Fitting a minibinder to an acidic strand edge on a Rieske domain

An exposed beta strand surrounded by carboxylates poses an awkward chemical problem. Its backbone offers hydrogen bonds and its nonpolar side chains offer some packing, but a partner has to reach them among charged groups that are already well served by water. That was the situation on this target, a Rieske domain-containing protein from Pseudomonadota.

The target sequence: MSELFAICSTYEIDDGGARGFVLARLDESGAAKPWPIIVTRKSNSFFGFENACPHQGKRLDTVPGEFLDEEGNFLTCGVHHAQFDLDSGQCFIGPCQGKALTPVTLVIDDGDVCLVDVPLAEEDGLDLEEPDTFPEVMITSD

The starting minibinder, 65 residues long: SPPYAKYEGKRYRIIIFKEKGLYRLIIEVFIEDKKGNLVTETRERVFPTLLRAEEKIESVILRYQ

Backbone model:
Amino acid sequence: MSELFAICSTYEIDDGGARGFVLARLDESGAAKPWPIIVTRKSNSFFGFENACPHQGKRLDTVPGEFLDEEGNFLTCGVHHAQFDLDSGQCFIGPCQGKALTPVTLVIDDGDVCLVDVPLAEEDGLDLEEPDTFPEVMITSD
Amino acid sequence: SPPYAKYEGKRYRIIIFKEKGLYRLIIEVFIEDKKGNLVTETRERVFPTLLRAEEKIESVILRYQ
């Protein structure tokens, strides 16, 4: 039985936009691991990628949630400024030439952006907020 | 296993199960065709949090109330 996991609604991503998610995914041993992904939109088409730059495996959004270049046309790695097409994930400029982001299959159904048959895990008790996480001592105002 | 919650109206029925910390929704909607027959559409969705599941439930209720 195919299992559709809804990560967001289609209206949460603007045309030409990109949004990041950090999900909990089970590895082969059954341990839950953070799995950062990116969803992009072009018109009514949605595209998914792992949030890992092929150059060094680092997340593209060094400033959390900021994925696009200044003009809003391409995904940009904040570390080395590699640029990727929103739909294909192909790198066309920068140190990732000839490489691409790892695709993630999406299905749009009833206004939901869904993952298909991904071994997702419980998010409770797992720290999934990596996009700006530094040692908590740096944000201990609470 | 018992459901975590249920929501029911004239044109919808939603059952929520909490399984391994995820929220599985069974969403049934009842649509009347031109001949007056009820046609049932059933969808299943899994959500990572109760908040996301409740947002979907609210959307279904608004559309089919």

Every structure and effect described here was computed by a predictive model, and none was measured.

In the starting model, the binder's fourth strand ran along the target's edge, with the backbone of binder Val46 hydrogen bonded to target Leu4 and Ala6. Binder Arg43, Arg45, Lys56 and Arg63 faced the target's Asp109, Asp110 and Asp112, while binder Arg24 and Arg52 paired with target Glu3 and Glu12, respectively. All substitutions were made in the binder, each trial starting from the best design so far, which I call the template.

Trial 1 put methionine in place of Val46, tryptophan in place of Arg52 and proline in place of Arg63. The predicted consequence for binding was a large loss. The variant could not be placed reliably on the target. The helix arginines had formed salt bridges with target Glu12 and Asp110, which neither replacement could supply, and proline may also have disturbed the helix. No single substitution could be blamed.

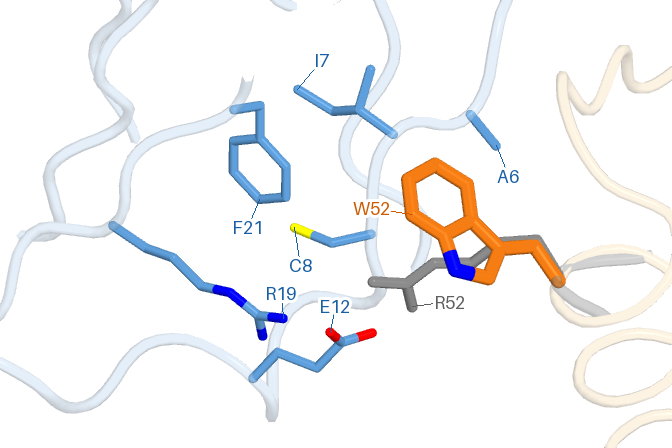
Tryptophan in place of Arg52, overlaid on the template's pose near target Cys8, Glu12 and Arg19, with the old side chain gray, the new one orange and target residues blue. Throughout, dashed lines are the polar contacts of just the one model drawn; the text counts only contacts that most of the models share.

Trial 2 used alanine in place of Leu22, leucine in place of Lys56 and valine in place of Arg63. With these introduced, binding was predicted to weaken sharply, and no convincing complex emerged. Binder Leu22 had rested against target Phe5, Lys56 had paired with target Asp110 and Asp112, and Arg63 with Asp110. Packing and charge were thus removed together.

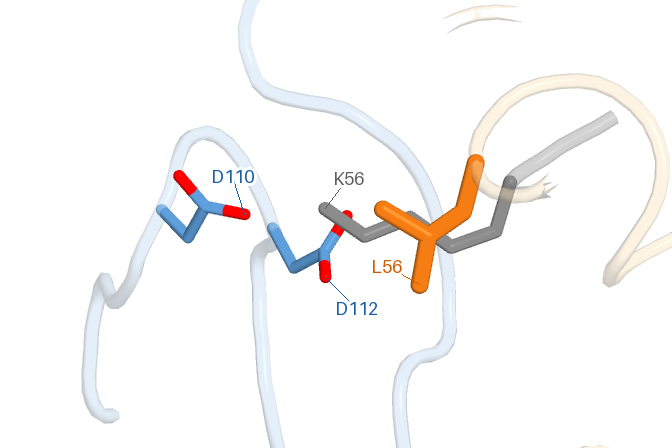
Leucine in place of Lys56, overlaid on the template's pose beside target Asp110 and Asp112.

Trial 3 tested histidine in place of Lys56. Under this substitution, the computed affinity moved far downward, leaving no dependable pose. Besides its salt bridges, this helix lysine had hydrogen bonded to the backbone of target Asp110 and lain against Asp112. Histidine is shorter and mostly uncharged at neutral pH, so it probably lacked both the reach and the charge for the job.

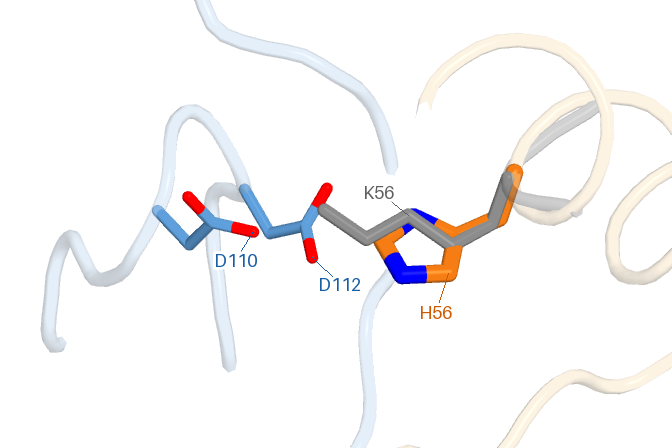
Histidine in place of Lys56, overlaid on the template's pose beside target Asp110 and Asp112.

Trial 4 placed proline in the third strand, in place of Arg24. Taken alone, it was predicted to make the binder hold far less tightly than the template. The model found no settled arrangement. The arginine's salt bridge to target Glu3 was no longer possible, but proline also lacks the amide hydrogen that sheets rely on, so damage to the binder's own fold was an equally plausible cause.

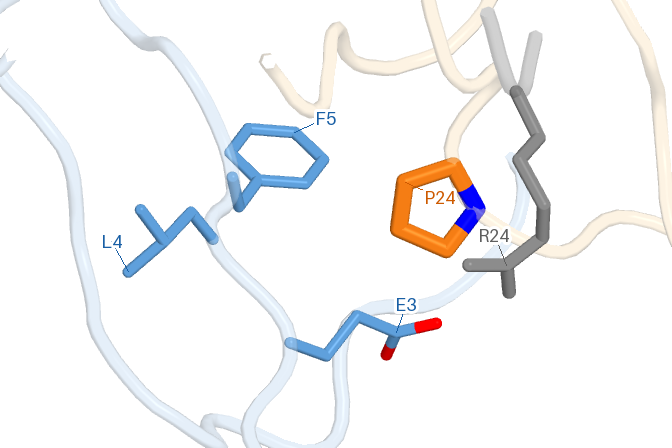
Proline in place of Arg24, overlaid on the template's pose near target Glu3, Leu4 and Phe5.

Trial 5 tried isoleucine in place of Val46. The modelled affinity came out higher than the template's, and this variant became the template. Like valine, isoleucine touched target Glu3 and Phe5 and kept the backbone pairing with Leu4 and Ala6, so the contacts did not explain the gain. Both residues are beta-branched and suit strands, and the extra carbon may have fitted a little more snugly.

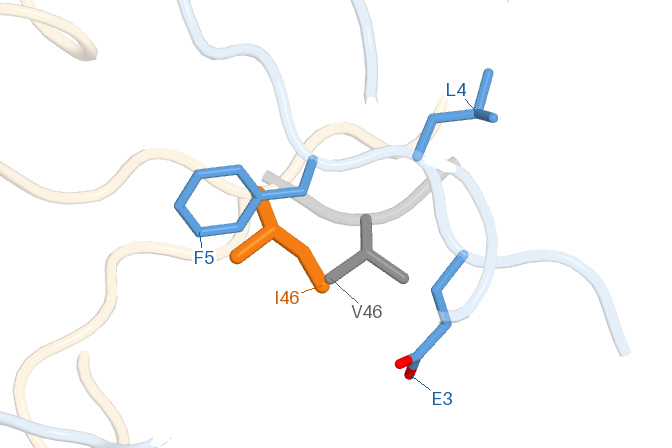
Isoleucine in place of Val46, with target Glu3, Leu4 and Phe5.

Trial 6 combined glutamate in place of Lys6, alanine in place of Ile46 and leucine in place of Pro48. Were the binder to take these on, the prediction ran, binding would hardly change, so the template stayed. Binder position 6 had no lasting target contact either way. Alanine lost touch with target Glu3 but kept Phe5 and the backbone bonds, while leucine leaned on target Leu120 where proline had met Phe5. Strand pairing apparently survived a small side chain, although opposing effects may have cancelled.

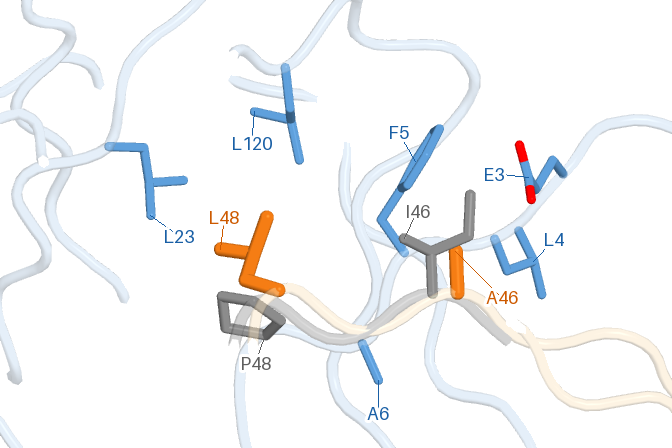
Alanine in place of Ile46 and leucine in place of Pro48, with target Glu3, Phe5, Ala6 and Leu120.

Trial 7 put tyrosine in place of both Lys20 and Gly21, and histidine in place of Lys56. The computed effect on complex formation was a heavy loss, with no trustworthy pose. The binder's loop residues had only grazed target Glu122. The histidine had been enough for such a drop in trial 3, so little could be learned about the tyrosines.

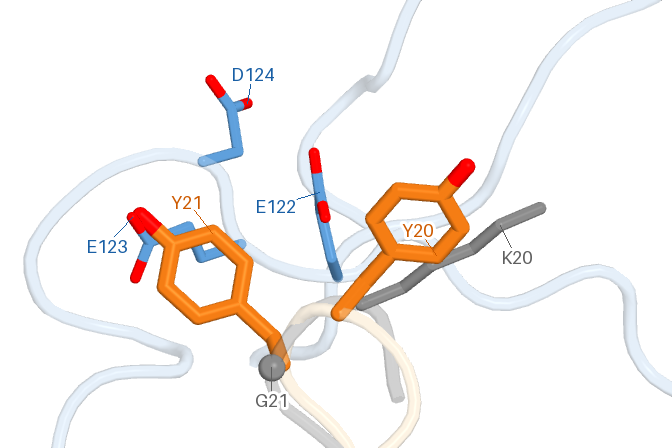
Tyrosines in place of Lys20 and Gly21, overlaid on the template's pose near target Glu122, Glu123 and Asp124.

Trial 8 used glycine in place of Ser1. With it introduced, binding was expected to stay about the same, and it was not kept. Neither residue engaged the target steadily from the binder's terminus. Elsewhere, binder Leu22 picked up a contact with target Leu120, without evident benefit.

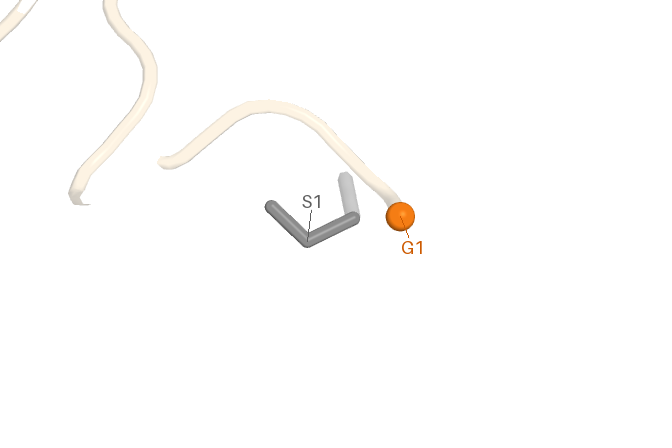
Glycine in place of Ser1, with no target residue near enough to be drawn.

Trial 9 brought tyrosine in place of Phe47, phenylalanine in place of Leu50 and alanine in place of Lys56. Under these substitutions, predicted affinity fell steeply, and the binder's placement became uncertain. Binder Phe47 had sat against target Ala6, whereas Leu50 had no regular partner on the target. Losing the lysine's salt bridges was the likeliest cause, though the aromatic substitutions were not tested separately.

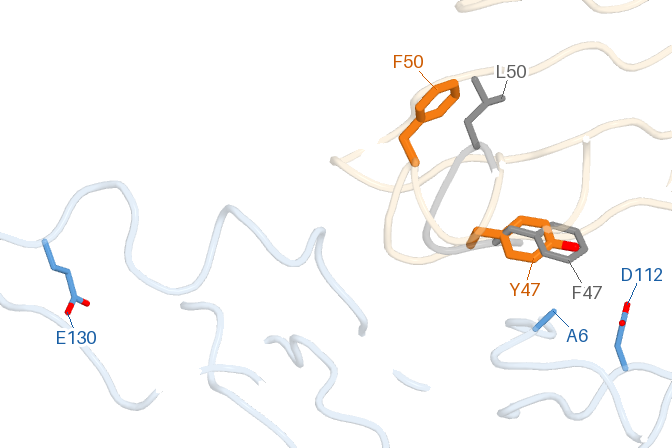
Tyrosine in place of Phe47 and phenylalanine in place of Leu50, with target Ala6, Asp112 and Glu130.

Trial 10 brought histidine in place of Pro2, tyrosine in place of Pro3 and glycine in place of Pro48. Taken together, they gave a variant predicted to bind far more tightly, and it became the template. Binder positions 2 and 3 made no steady target contact before or after. Glycine only brushed target Phe5, against which proline had packed, while the binder shifted and its Leu22 met target Leu120. A more flexible loop just after the pairing strand may have let the binder settle better. Still, glycine was never tested alone, and the same Leu120 contact had brought no gain in trial 8.

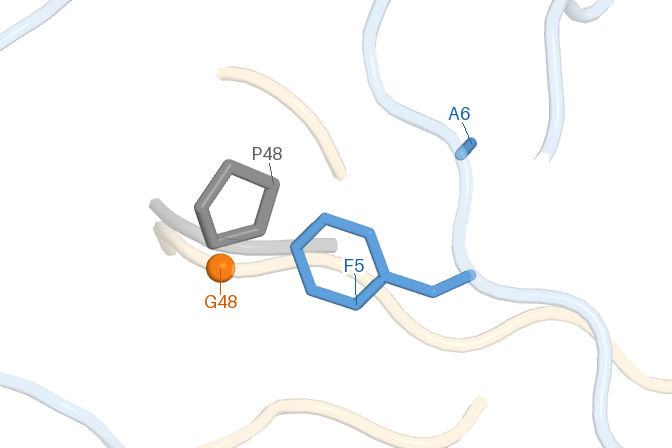
Glycine in place of Pro48, with target Phe5 and Ala6.

Trial 11 tested methionine in place of Ile46. Its modelled affinity seemed level with the template's, and isoleucine stayed. The pose moved, and methionine added packing against target Leu4 while retaining Glu3, Phe5 and the backbone bonds. The cost of ordering a flexible side chain may have offset the added contact.

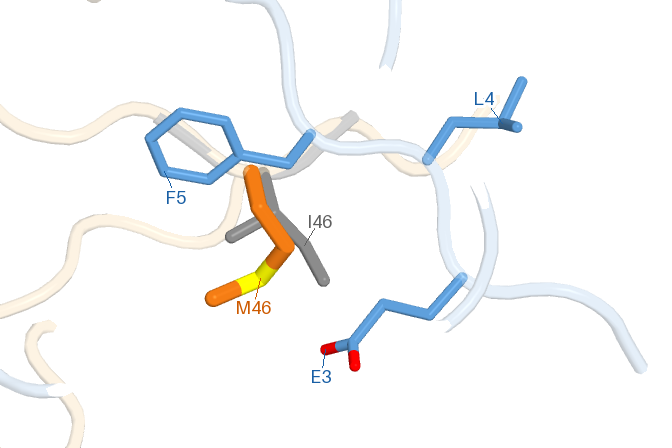
Methionine in place of Ile46, with target Glu3, Leu4 and Phe5.

Trial 12 tested leucine in place of Lys56. For a binder taking this on, the predicted result was a severe loss of binding, with no credible complex. Leucine could mimic part of lysine's hydrocarbon stem but offered nothing to the carboxylates of target Asp110 and Asp112 or the Asp110 backbone. Together with the histidine result, this pointed to the charged tip as the important part.

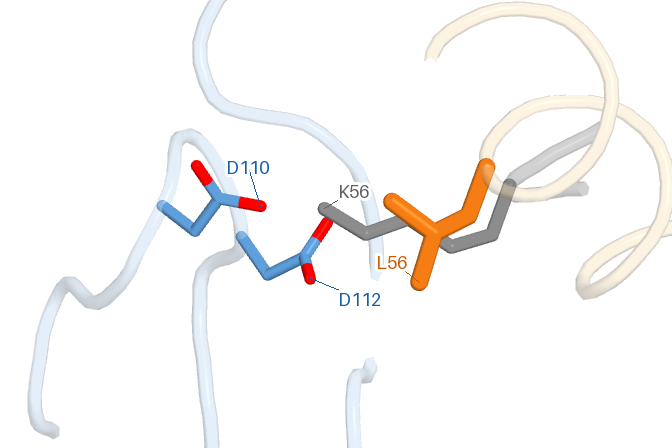
Leucine in place of Lys56, superimposed on the template's pose by target Asp110 and Asp112.

Trial 13 combined leucine in place of Arg43, phenylalanine in place of Ile46 and proline in place of Leu51. The consequence was a large predicted loss, and the variant had no reliable pose. In the template, binder Arg43 had paired with target Asp109 and Asp110. Besides removing that charge, the trial put a bulky ring beside target Phe5 and a proline in the helix, at a position without steady target contact. Any of these could have contributed.

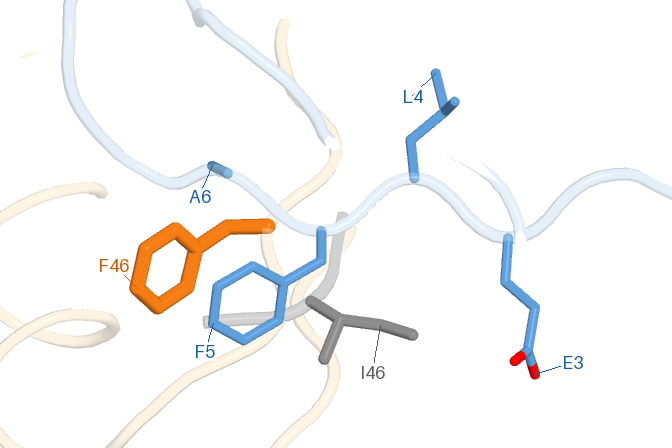
Phenylalanine in place of Ile46, overlaid on the template's pose along target Glu3, Leu4, Phe5 and Ala6.

Trial 14 used tyrosine in place of Gly21, leucine in place of Phe47 and valine in place of Arg52. Once these were introduced, computed binding weakened greatly, and no clear pose remained. Binder Arg52 had hydrogen bonded to the backbone of target Ile7, lain against Cys8 and paired with Glu12, despite the like charge of target Arg19 nearby. Valine could make none of those polar interactions, though replacing the binder's ring over target Ala6 may also have mattered.

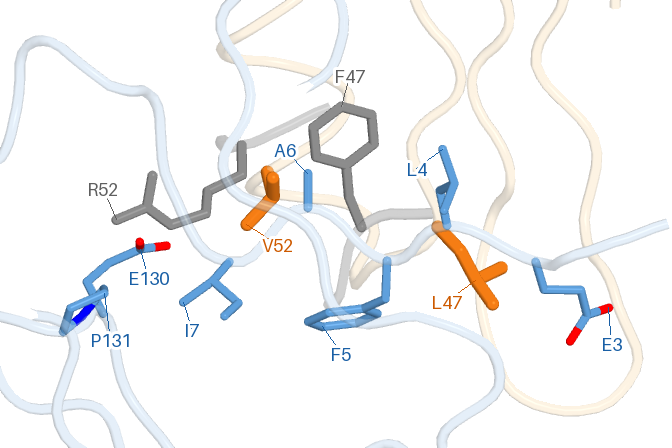
Valine in place of Arg52 and leucine in place of Phe47, overlaid on the template's pose near target Phe5, Ala6 and Ile7.

Trial 15 restored valine in place of Ile46. Under this reversal, predicted affinity scarcely moved, and the template was retained. The pose shifted, but valine had the same packing partners and backbone bonds. Isoleucine's advantage in trial 5 therefore seemed to depend on the rest of the design.

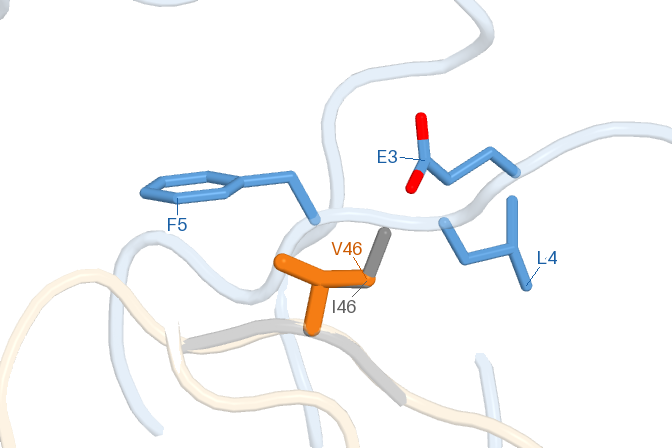
Valine in place of Ile46, with the old binder laid onto the new pose beside target Glu3, Leu4 and Phe5.

Trial 16 put lysine in place of Leu22, alanine in place of Arg45 and leucine in place of Ile46. Taken as a set, they were predicted to make binding less tight. In a shifted pose, the new lysine touched target Phe5 and Leu120 and hydrogen bonded to the Ala121 backbone, binder Lys20 reached target Glu122, and leucine preserved isoleucine's contacts. Binder Arg45, however, had lain across target Leu4, Ala6 and Cys114, paired with Asp109 and Asp112, and bonded to the Asp109 backbone. Alanine merely skimmed Leu4, a loss that probably outweighed the additions.

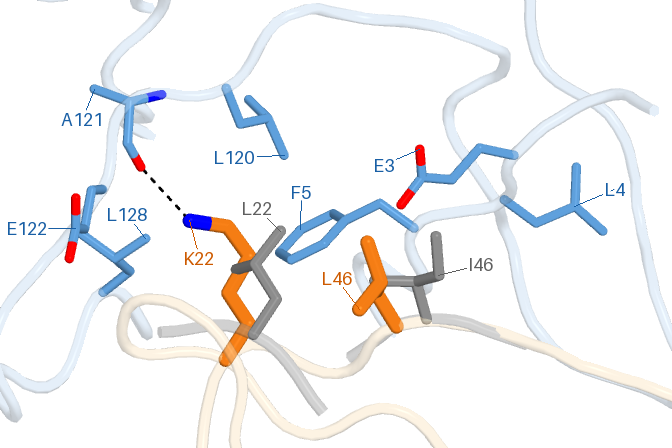
Leucine in place of Ile46 and lysine in place of Leu22, with target Glu3, Phe5, Leu120 and Ala121.

Trial 17 tried tryptophan in place of Ile46, leucine in place of Gly48 and asparagine in place of Arg52. The modelled affinity appeared far lower than the template's, with no well-defined complex. Asparagine lacked the charge and length that had served target Glu12 and the Ile7 backbone, and the larger residues may have crowded target Phe5. These possibilities could not be separated.

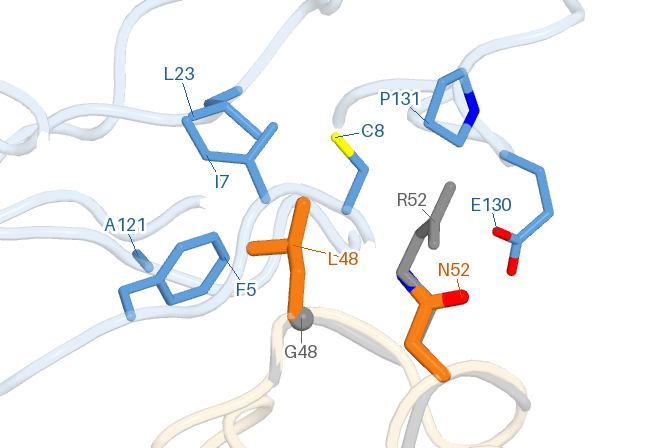
Asparagine in place of Arg52 and leucine in place of Gly48, overlaid on the template's pose near target Phe5, Ile7 and Cys8.

Trial 18 tested asparagine in place of Arg45. Were the binder to adopt it, the expected result would be a major loss of binding. The model could not position this variant with confidence. A short, neutral amide presumably could not cover target Leu4 and Cys114 while also satisfying Asp109 and Asp112. Alanine had the same shortcomings in trial 16, where the accompanying substitutions may have cushioned the loss. Asparagine is also a poor strand former.

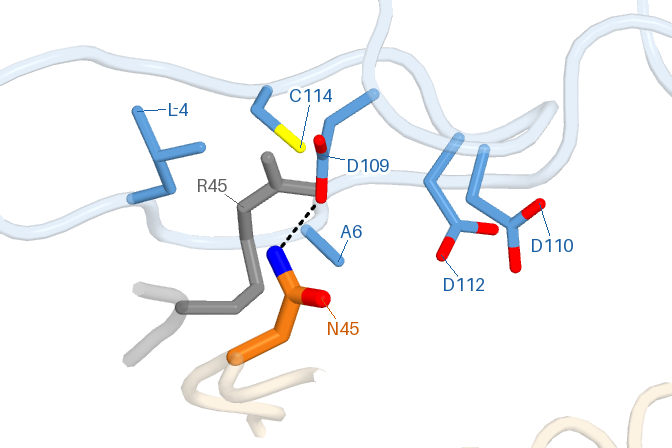
Asparagine in place of Arg45, with target Leu4, Ala6, Asp109, Asp112 and Cys114.

Trial 19 tested glutamine in place of Arg43. The predicted consequence was no real difference, so arginine stayed. The pose shifted and this position's salt bridges to target Asp109 and Asp110 disappeared, but glutamine still lay against Asp110 and hydrogen bonded to it. A neutral polar contact was apparently enough here.

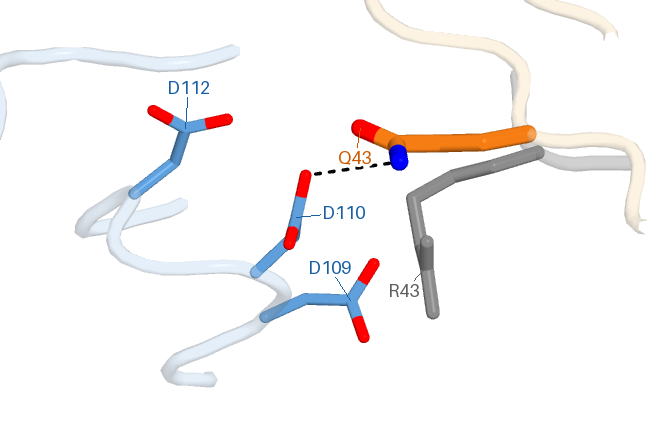
Glutamine in place of Arg43, with target Asp109, Asp110 and Asp112.

The best design overall was the one from trial 10, carrying histidine in place of Pro2, tyrosine in place of Pro3, isoleucine in place of Val46 and glycine in place of Pro48. It was predicted to bind far better than the start, with a confidently modelled interface.

Its sequence: SHYYAKYEGKRYRIIIFKEKGLYRLIIEVFIEDKKGNLVTETRERIFGTLLRAEEKIESVILRYQ

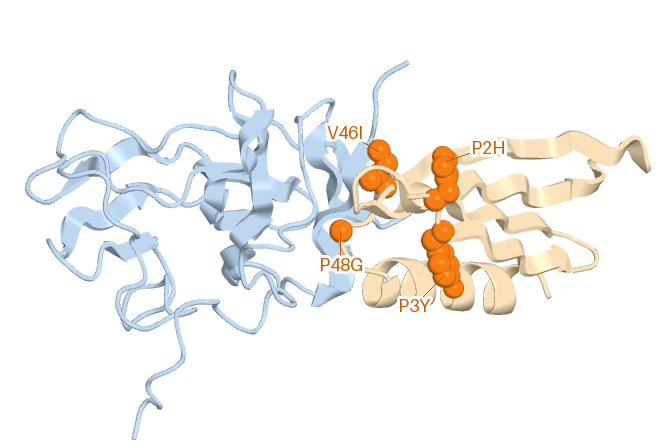
The whole final complex, with the target pale blue, the binder pale orange and the side chains that differ from the start as orange spheres.

For this target, the predictions favored a binder strand paired with the backbone of target Leu4 and Ala6, supported by long, positive side chains reaching the aspartate cluster. Binder Arg45 and Lys56 had the clearest support, since single substitutions at either caused large predicted losses, whereas position 43 accepted glutamine. Binder Phe47, Arg52 and Arg63, facing target Ala6, Glu12 and Asp110 respectively, also looked worth keeping, although they were only ever changed alongside other residues.

At binder position 46, the predictions favored a medium-sized nonpolar side chain, with isoleucine, valine and methionine about equal in the best design. They also favored replacing the prolines at positions 2, 3 and 48 as a group. The things to avoid were short or neutral residues at 45 and 56, proline at 24 in the sheet and, less certainly, proline in the helix or a large aromatic ring at 46.